How does a small protein hold on to a surface of strands and loops where oily side chains, polar groups and charges lie side by side? That is the problem posed by this site on a ricin B lectin domain-containing protein from Rotaria sp. Silwood2. All structures and binding outcomes here are computed, and none is measured.

The target sequence, possibly a single domain of the protein: MNGFVFDLYNGLTDAGTRIIMLPIKNGTNEDPSKQLWFFNSDGTIENMAAGKVIDISSGIGGTDLIIWSKTGGANQQWVVNGTCIYCPVAGKAIDIPGRNTTAGAALIVWSPNGSVNQQWYLVPKFL

The starting minibinder, 86 residues long: MDSRSLAKELLLFLERIENGEEFKEDEEFLEEFFEIFNKLLIEHNGVNGIKIFPPDGFNFDEDDEEYKEVIEYMRKLAKEILEEQQ

Predicted complex (target, then binder):
């Protein structure tokens, strides 16, 4: 499979790191763990390498997606509905602005609009 | 739709692929497929790490070994769901 995936800005695992689009790491000597996410039963989406969860920066009224330590906050709660991933309390979906899939495009939340910018394909990695 | 119904739909979709049904457009086909598969994966994946792709630039290539692994996993998962609930 080819494409871009959710990844971490500059490979950083610190809290506050932006979530961006980077090419998949599928080579034999590549470590994909920064591009791998656990969809936990508590509604969080956790980065395998960082052990931190997808967070709307500045709370449910914010726009930017970061990784952050788990807080139990509503801005870390995600529901998968078809191909859409959204935060119910914020009323916003994970979005890539302008359909920009080039390396380094930063992820946001935006009002649901049914566009391909808010459609996501979930693919398991077998390690 | 419940997991058993989704598993049946997934197996029918995989059978269409095996019987050589043509893609109409990559985005339409892939959207239909992932509408079903995303839900089954989240409910039954266990501890596998998940890659999150946008539709743009996603390549569903039958000759890719990772594609074959994903298809085999999906088939096995759907069959296990149907067998466990008998």
């Amino acid at each position: 499979m080819n494409g871009f995936v959710f990844d971490l800005y500059n490979g950083l695992t610190d809290a506050g790191t932006r979530i961006i689009m980077l090419p998949i790491k599928n080579g034999t000597n590549e470590d994909p763990s920064k591009q791998l996410w656990f969809f936990n039963s508590d509604g969080t989406i956790e980065n395998m390498a960082a052990g931190k969860v997808i967070d709307i920066s500045s709370g449910i009224g914010g726009t930017d997606l970061i990784i952050w330590s788990k807080t139990g906050g509503a801005n870390q709660q995600w529901v998968v509905n078809g191909t859409c991933i959204y935060c119910p309390v914020a009323g916003k979906a994970i979005d890539i602005p302008g359909r920009n899939t080039t390396a380094g495009a930063a992820l946001i939340v935006w009002s649901p609009n049914g566009s391909v910018n808010q459609q996501w394909y979930l693919v398991p990695k077998f390690l | 739709m419940d997991s058993r119904s989704l598993a049946k739909e997934l197996l029918l979709f995989l059978e269409r692929i095996e019987n050589g049904e043509e893609f109409k457009e990559d985005e339409e086909f892939l959207e239909e497929f992932f509408e079903i598969f995303n839900k089954l994966l989240i409910e039954h994946n266990g501890v596998n790490g998940i890659k999150i792709f946008p539709p743009d630039g996603f390549n569903f290539d039958e000759d890719d070994e990772e594609y074959k692994e994903v298809i085999e996993y999906m088939r096995k998962l759907a069959k296990e769901i149907l067998e466990e609930q008998q």

Each mutant is built on, and compared with, the running best, initially the starting design. All substitutions are in the binder, and target residues are marked as such.

What does p.Asn38Lys+p.Glu69Trp do? Asn38, in helix 3, hydrogen-bonds to the backbone of target Gly82, Trp120 and Leu122, while Glu69, in helix 4, rests against target Phe126.

Prediction: binding is greatly reduced, and no reliable complex emerges. Lysine probably cannot reproduce the compact amide's hydrogen bonds, though the tryptophan may share the blame.

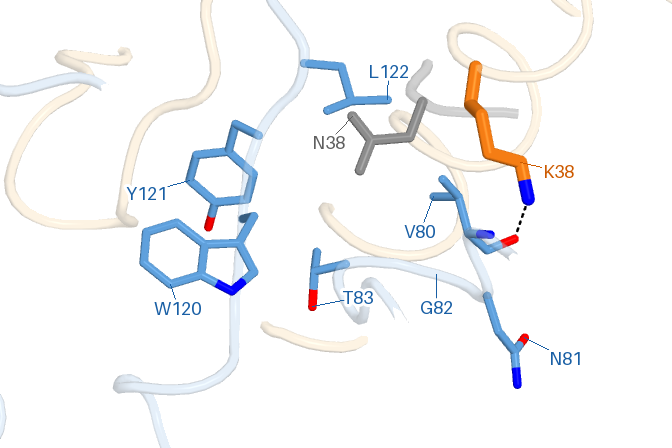
Binder p.Asn38Lys near target Gly82, Trp120 and Leu122, with the old side chain gray, the new one orange and target residues blue. Throughout, dashed lines are the polar contacts of just the one model drawn; the text follows the consensus of the predictions, so the two can differ.

How does the binder's strand take p.Ile50Val+p.Ile52Pro? Ile50 pairs its backbone with target Trp37 and touches target Phe39 and Leu122. Ile52 pairs with target Phe6 and nestles among target Phe6, Trp37, Phe39, Trp120 and Leu122.

Prediction: the pair is very harmful, leaving no trustworthy pose. Proline lacks the amide hydrogen used in strand pairing, making it the likelier culprit.

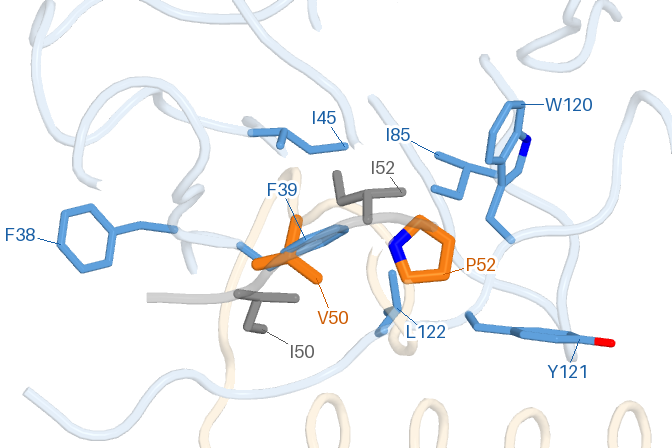
Binder p.Ile50Val+p.Ile52Pro, laid onto the earlier pose, near target Phe39, Trp120 and Leu122.

What about p.Glu31Asn+p.Asn59Gln? Glu31, in helix 3, hydrogen-bonds to target Gln119, and loop residue Asn59 makes a backbone hydrogen bond with target Asn2.

Prediction: binding is essentially unchanged. Asn31 bonds to target Gln119 and Tyr121, without evident gain. Gln59 keeps the backbone bond, which needs no particular side chain.

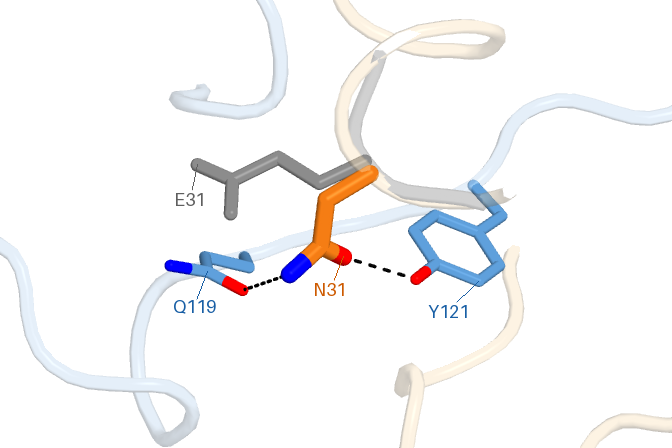
Binder p.Glu31Asn beside target Gln119 and Tyr121.

And if p.Glu31Arg reverses the charge of that same partner of target Gln119?

Prediction: the substitution is expected to enhance affinity, and it joins the running best. Arg31 only grazes target Thr83, Gln119 and Tyr121, so the contacts do not explain the gain.

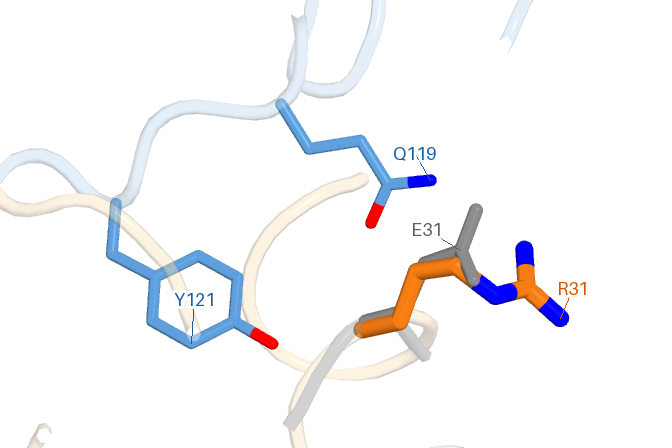
Binder p.Glu31Arg beside target Gln119 and Tyr121.

What follows from p.Arg31Ala+p.Glu66Ala? Besides trimming the lightly engaged arginine, it replaces a helix 4 glutamate that touches target Met1 and forms a salt bridge with target Lys125.

Prediction: binding is reduced. Ala31 makes a backbone hydrogen bond to target Tyr121, while Ala66 hardly reaches target Met1. Losing the salt bridge, the arginine or both could account for the decline.

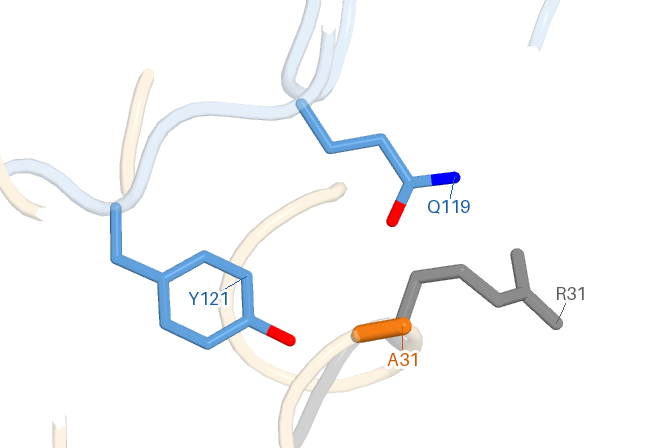
Binder p.Arg31Ala beside target Gln119 and Tyr121.

How does p.Phe34Leu fare in helix 3, where the ring lies against target Tyr121 and Val123?

Prediction: it is expected to reduce affinity sharply. Leucine touches target Thr83 and Tyr121 but not Val123, and binder Leu30 also loses the tyrosine. A broad aromatic face probably suits this patch better than a branched chain.

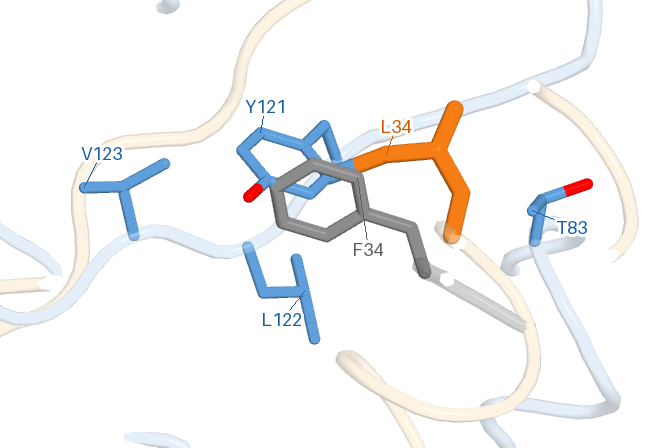
Binder p.Phe34Leu among target Thr83, Tyr121 and Val123.

What comes of p.Arg16Glu+p.Glu35Gly? Arg16, in helix 1, has no lasting target contact, and Glu35, in helix 3, leans on target Gly82.

Prediction: binding is improved, and both substitutions are carried forward. Glu16 remains out of contact, and Gly35 just brushes target Gly82 and Thr83. Binder Gly57 gains a backbone bond with target Phe4, while Phe34 lets go of target Val123. Removing bulk may let the binder settle differently, but neither substitution is tested alone.

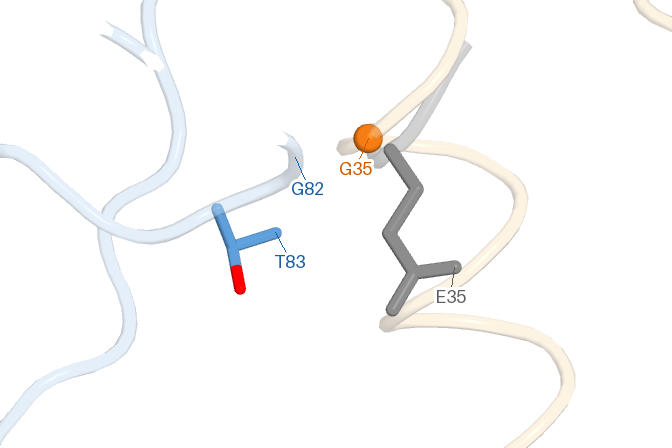
Binder p.Glu35Gly beside target Gly82 and Thr83.

What happens with p.Ile42Glu, at a helix 3 position touching target Phe39 and Leu122?

Prediction: the change is very harmful. Glutamate reaches target Val80 and hydrogen-bonds to its backbone, but abandons both earlier partners. That bond probably cannot repay the cost of putting a charge on an oily patch.

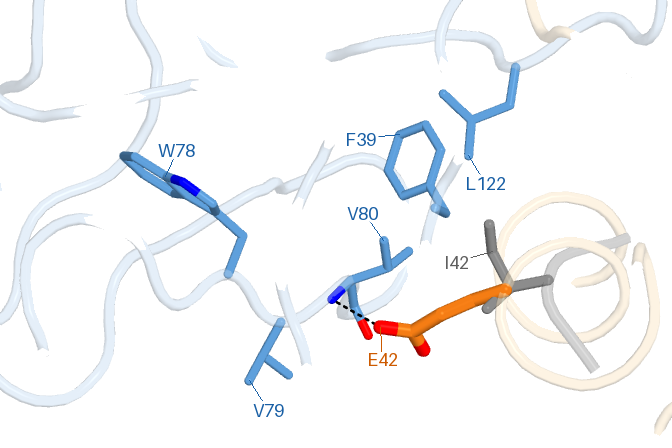
Binder p.Ile42Glu near target Phe39, Val80 and Leu122.

What does p.Ile52Pro do alone, replacing the strand residue that pairs with target Phe6 and sits in the aromatic cluster?

Prediction: binding is greatly reduced. The pose shifts, Pro52 meets target Met21 and Trp120, and backbone bonds to target Phe6, Trp37 and Lys125 disappear. Proline is thus enough to do the damage, apparently by disrupting strand pairing.

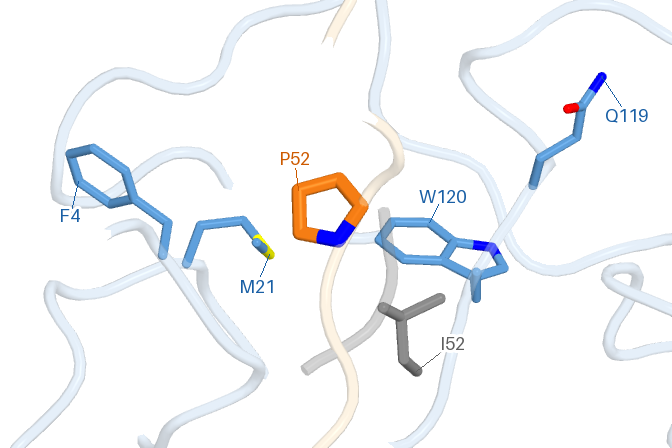
Binder p.Ile52Pro near target Met21 and Trp120, with the old binder laid onto the new pose.

How about p.Phe58Ala, in the loop after the strand, where the ring contacts target Met1, Tyr121 and Val123?

Prediction: a large loss of affinity is expected. Alanine merely skims target Asn2 and Tyr121, and a methyl group presumably leaves the ring's hydrophobic space unfilled.

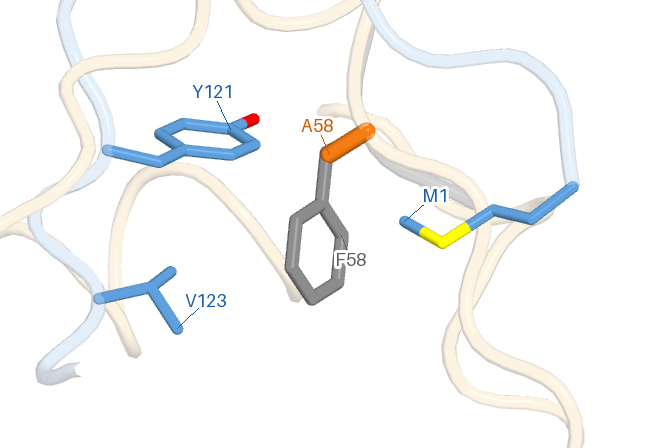
Binder p.Phe58Ala near target Met1, Tyr121 and Val123.

Where does p.Gly49Asn+p.Ile50Val lead? Loop residue Gly49 shares a backbone bond with target Lys125, and Ile50 pairs with target Trp37 while touching target Phe39 and Leu122.

Prediction: the mutant is harmless but no improvement, so the running best stands. Both backbone bonds survive. Asn49 reaches target Leu36, Phe38 and Met48, and Val50 touches target Phe39, Val123 and Pro124. Valine, branched like isoleucine, plausibly preserves the strand's shape.

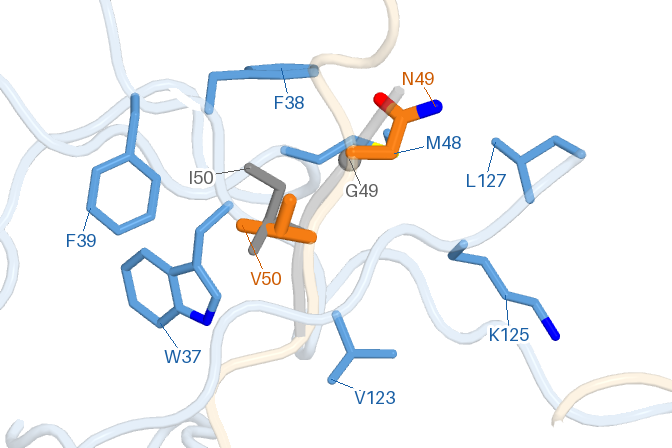
Binder p.Gly49Asn+p.Ile50Val near target Trp37, Phe38, Phe39 and Lys125.

What of p.Asn48Ile+p.Ile52Pro, which changes a loop residue touching target Phe126 along with the strand partner of target Phe6?

Prediction: binding is again greatly reduced. In a shifted pose, Ile48 takes over Ile50's contacts with target Trp37, Phe39 and Leu122, and Pro52 lies by target Met21 and Trp120. The strand seems to slip out of register, and the new isoleucine offers no rescue.

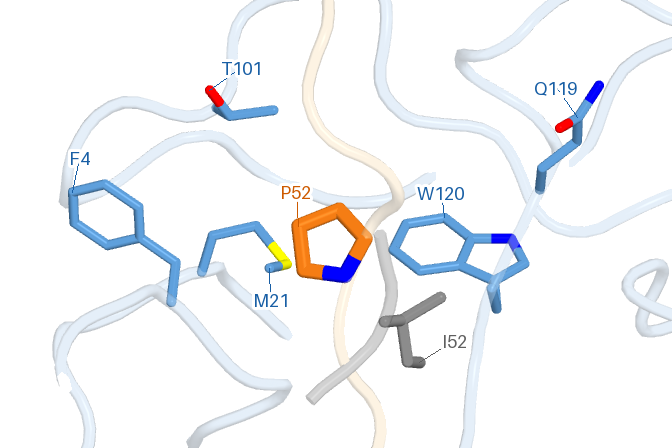
Binder p.Ile52Pro near target Met21 and Trp120, with the old binder superposed on the new pose.

How does the loop respond to p.Pro55Glu, where proline rests on target Val116, Gln119 and Tyr121?

Prediction: the substitution is harmful. Glutamate keeps those neighbors and adds a backbone bond with target Gln119, but binder Gly57 loses its bond with target Phe4. Proline's rigidity may help hold this loop in shape.

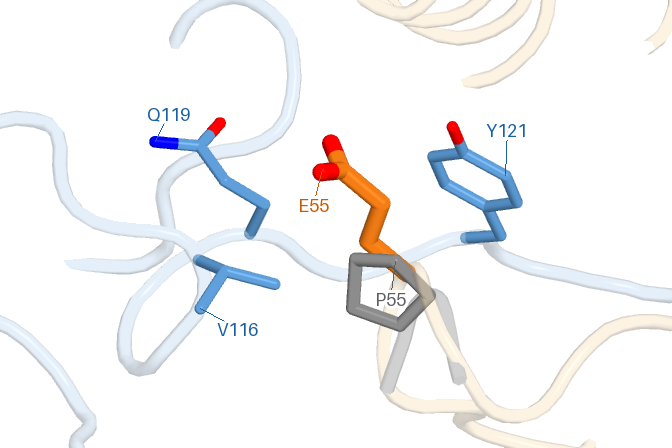
Binder p.Pro55Glu against target Val116, Gln119 and Tyr121.

What results from p.Asn48Ile+p.Ile50Val, altering the loop's contact with target Phe126 and the strand's with target Trp37, Phe39 and Leu122?

Prediction: binding is reduced. Val50 retains those contacts, whereas Ile48 leaves target Phe126 and scarcely meets target Phe38 and Lys125. Since Val50 is tolerated alongside Asn49, suspicion falls on Ile48, perhaps because asparagine suits the loop's shape better.

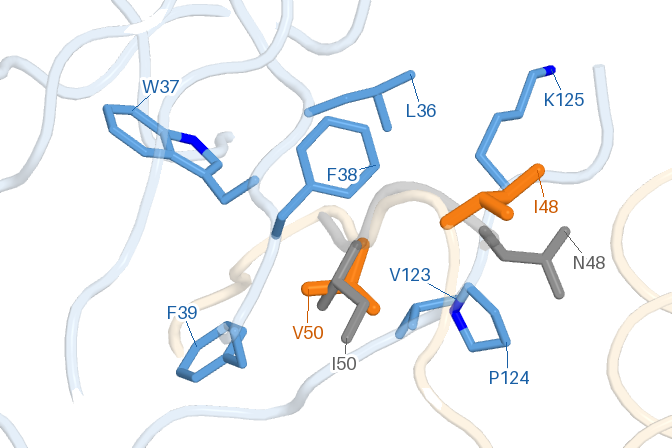
Binder p.Asn48Ile+p.Ile50Val near target Trp37, Phe38, Phe39 and Lys125.

What is the effect of p.Asp64Ile, at a loop residue that touches target Met1 and hydrogen-bonds to its backbone?

Prediction: it is expected to reduce affinity. Isoleucine contacts target Val123 instead, and its hydrocarbon side chain cannot supply the hydrogen bond that probably steadies the target's N-terminus.

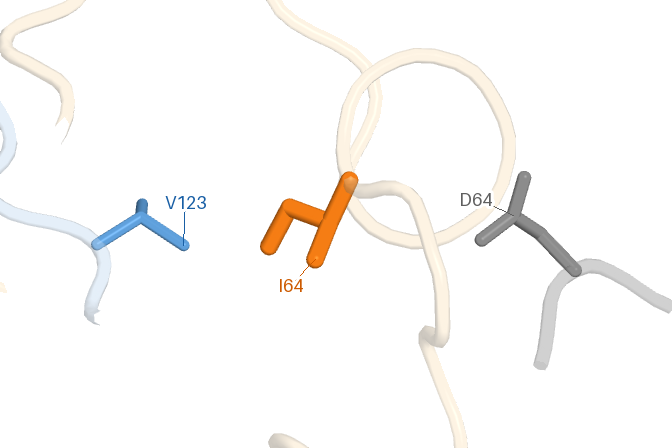
Binder p.Asp64Ile near target Val123, with the old binder laid onto the new pose.

What does p.Lys51Phe bring? This strand lysine touches target Val5, pairs its backbone with target Val123 and sits near the like charge of target Lys125.

Prediction: binding is reduced. The ring removes the like-charge pairing and adds contacts including target Met1, Ile24 and Leu36. However, binder Gly57 and Asn59 lose their bonds to target Phe4 and Asn2, so its bulk may displace the target's N-terminal segment.

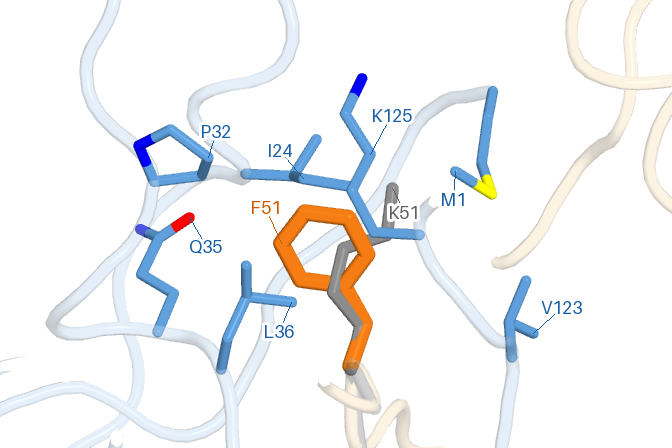
Binder p.Lys51Phe among target Met1, Ile24, Leu36 and Lys125.

How does p.Val47Pro fare, at a loop position in faint contact with target Phe38?

Prediction: binding is about the same, and the substitution is not kept. Proline makes the same faint contact, and is probably tolerated because this position lies outside the paired strand.

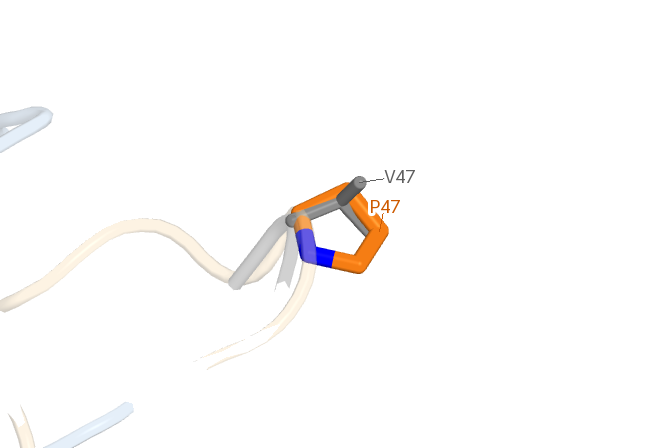
Binder p.Val47Pro, with no target residue close enough to be drawn.

The best design overall carries p.Arg16Glu+p.Glu31Arg+p.Glu35Gly. Its modelled interface is confident, and its predicted binding is greatly improved over the start.

Its sequence: MDSRSLAKELLLFLEEIENGEEFKEDEEFLREFFGIFNKLLIEHNGVNGIKIFPPDGFNFDEDDEEYKEVIEYMRKLAKEILEEQQ

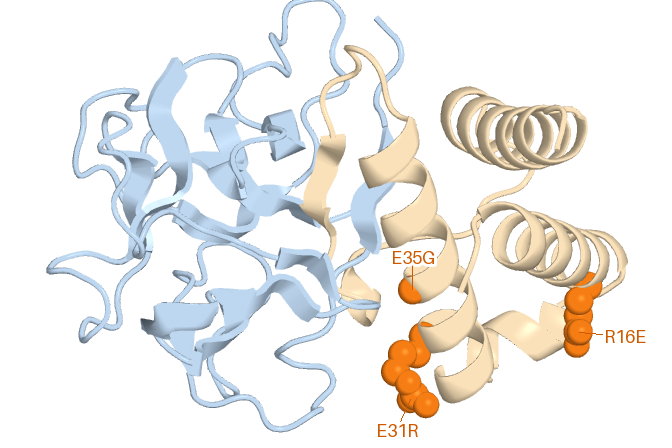
The final complex, with the target pale blue, the binder pale orange and side chains that differ from the start as orange spheres.

What, then, does this target want? The predictions favor a binder whose positions 49 to 53 pair through the backbone with target Phe6, Trp37, Tyr121, Val123 and Lys125, with branched hydrophobic side chains at 50 and 52. They favor aromatic rings at 34 and 58 against target Tyr121, a nonpolar residue at 42 by target Phe39 and Leu122, proline at 55, and aspartate at 64 for the backbone of target Met1. Arginine is preferred at 31, for unclear reasons. Support for Asn38, Asn48, Glu66 and the pairing of Glu16 with Gly35 comes only from combined substitutions.

The predictions disfavor proline at 52, negative charge at 42, smaller side chains at 34 and 58, and phenylalanine at 51, where a new contact appears to be worth less than the ones it disturbs.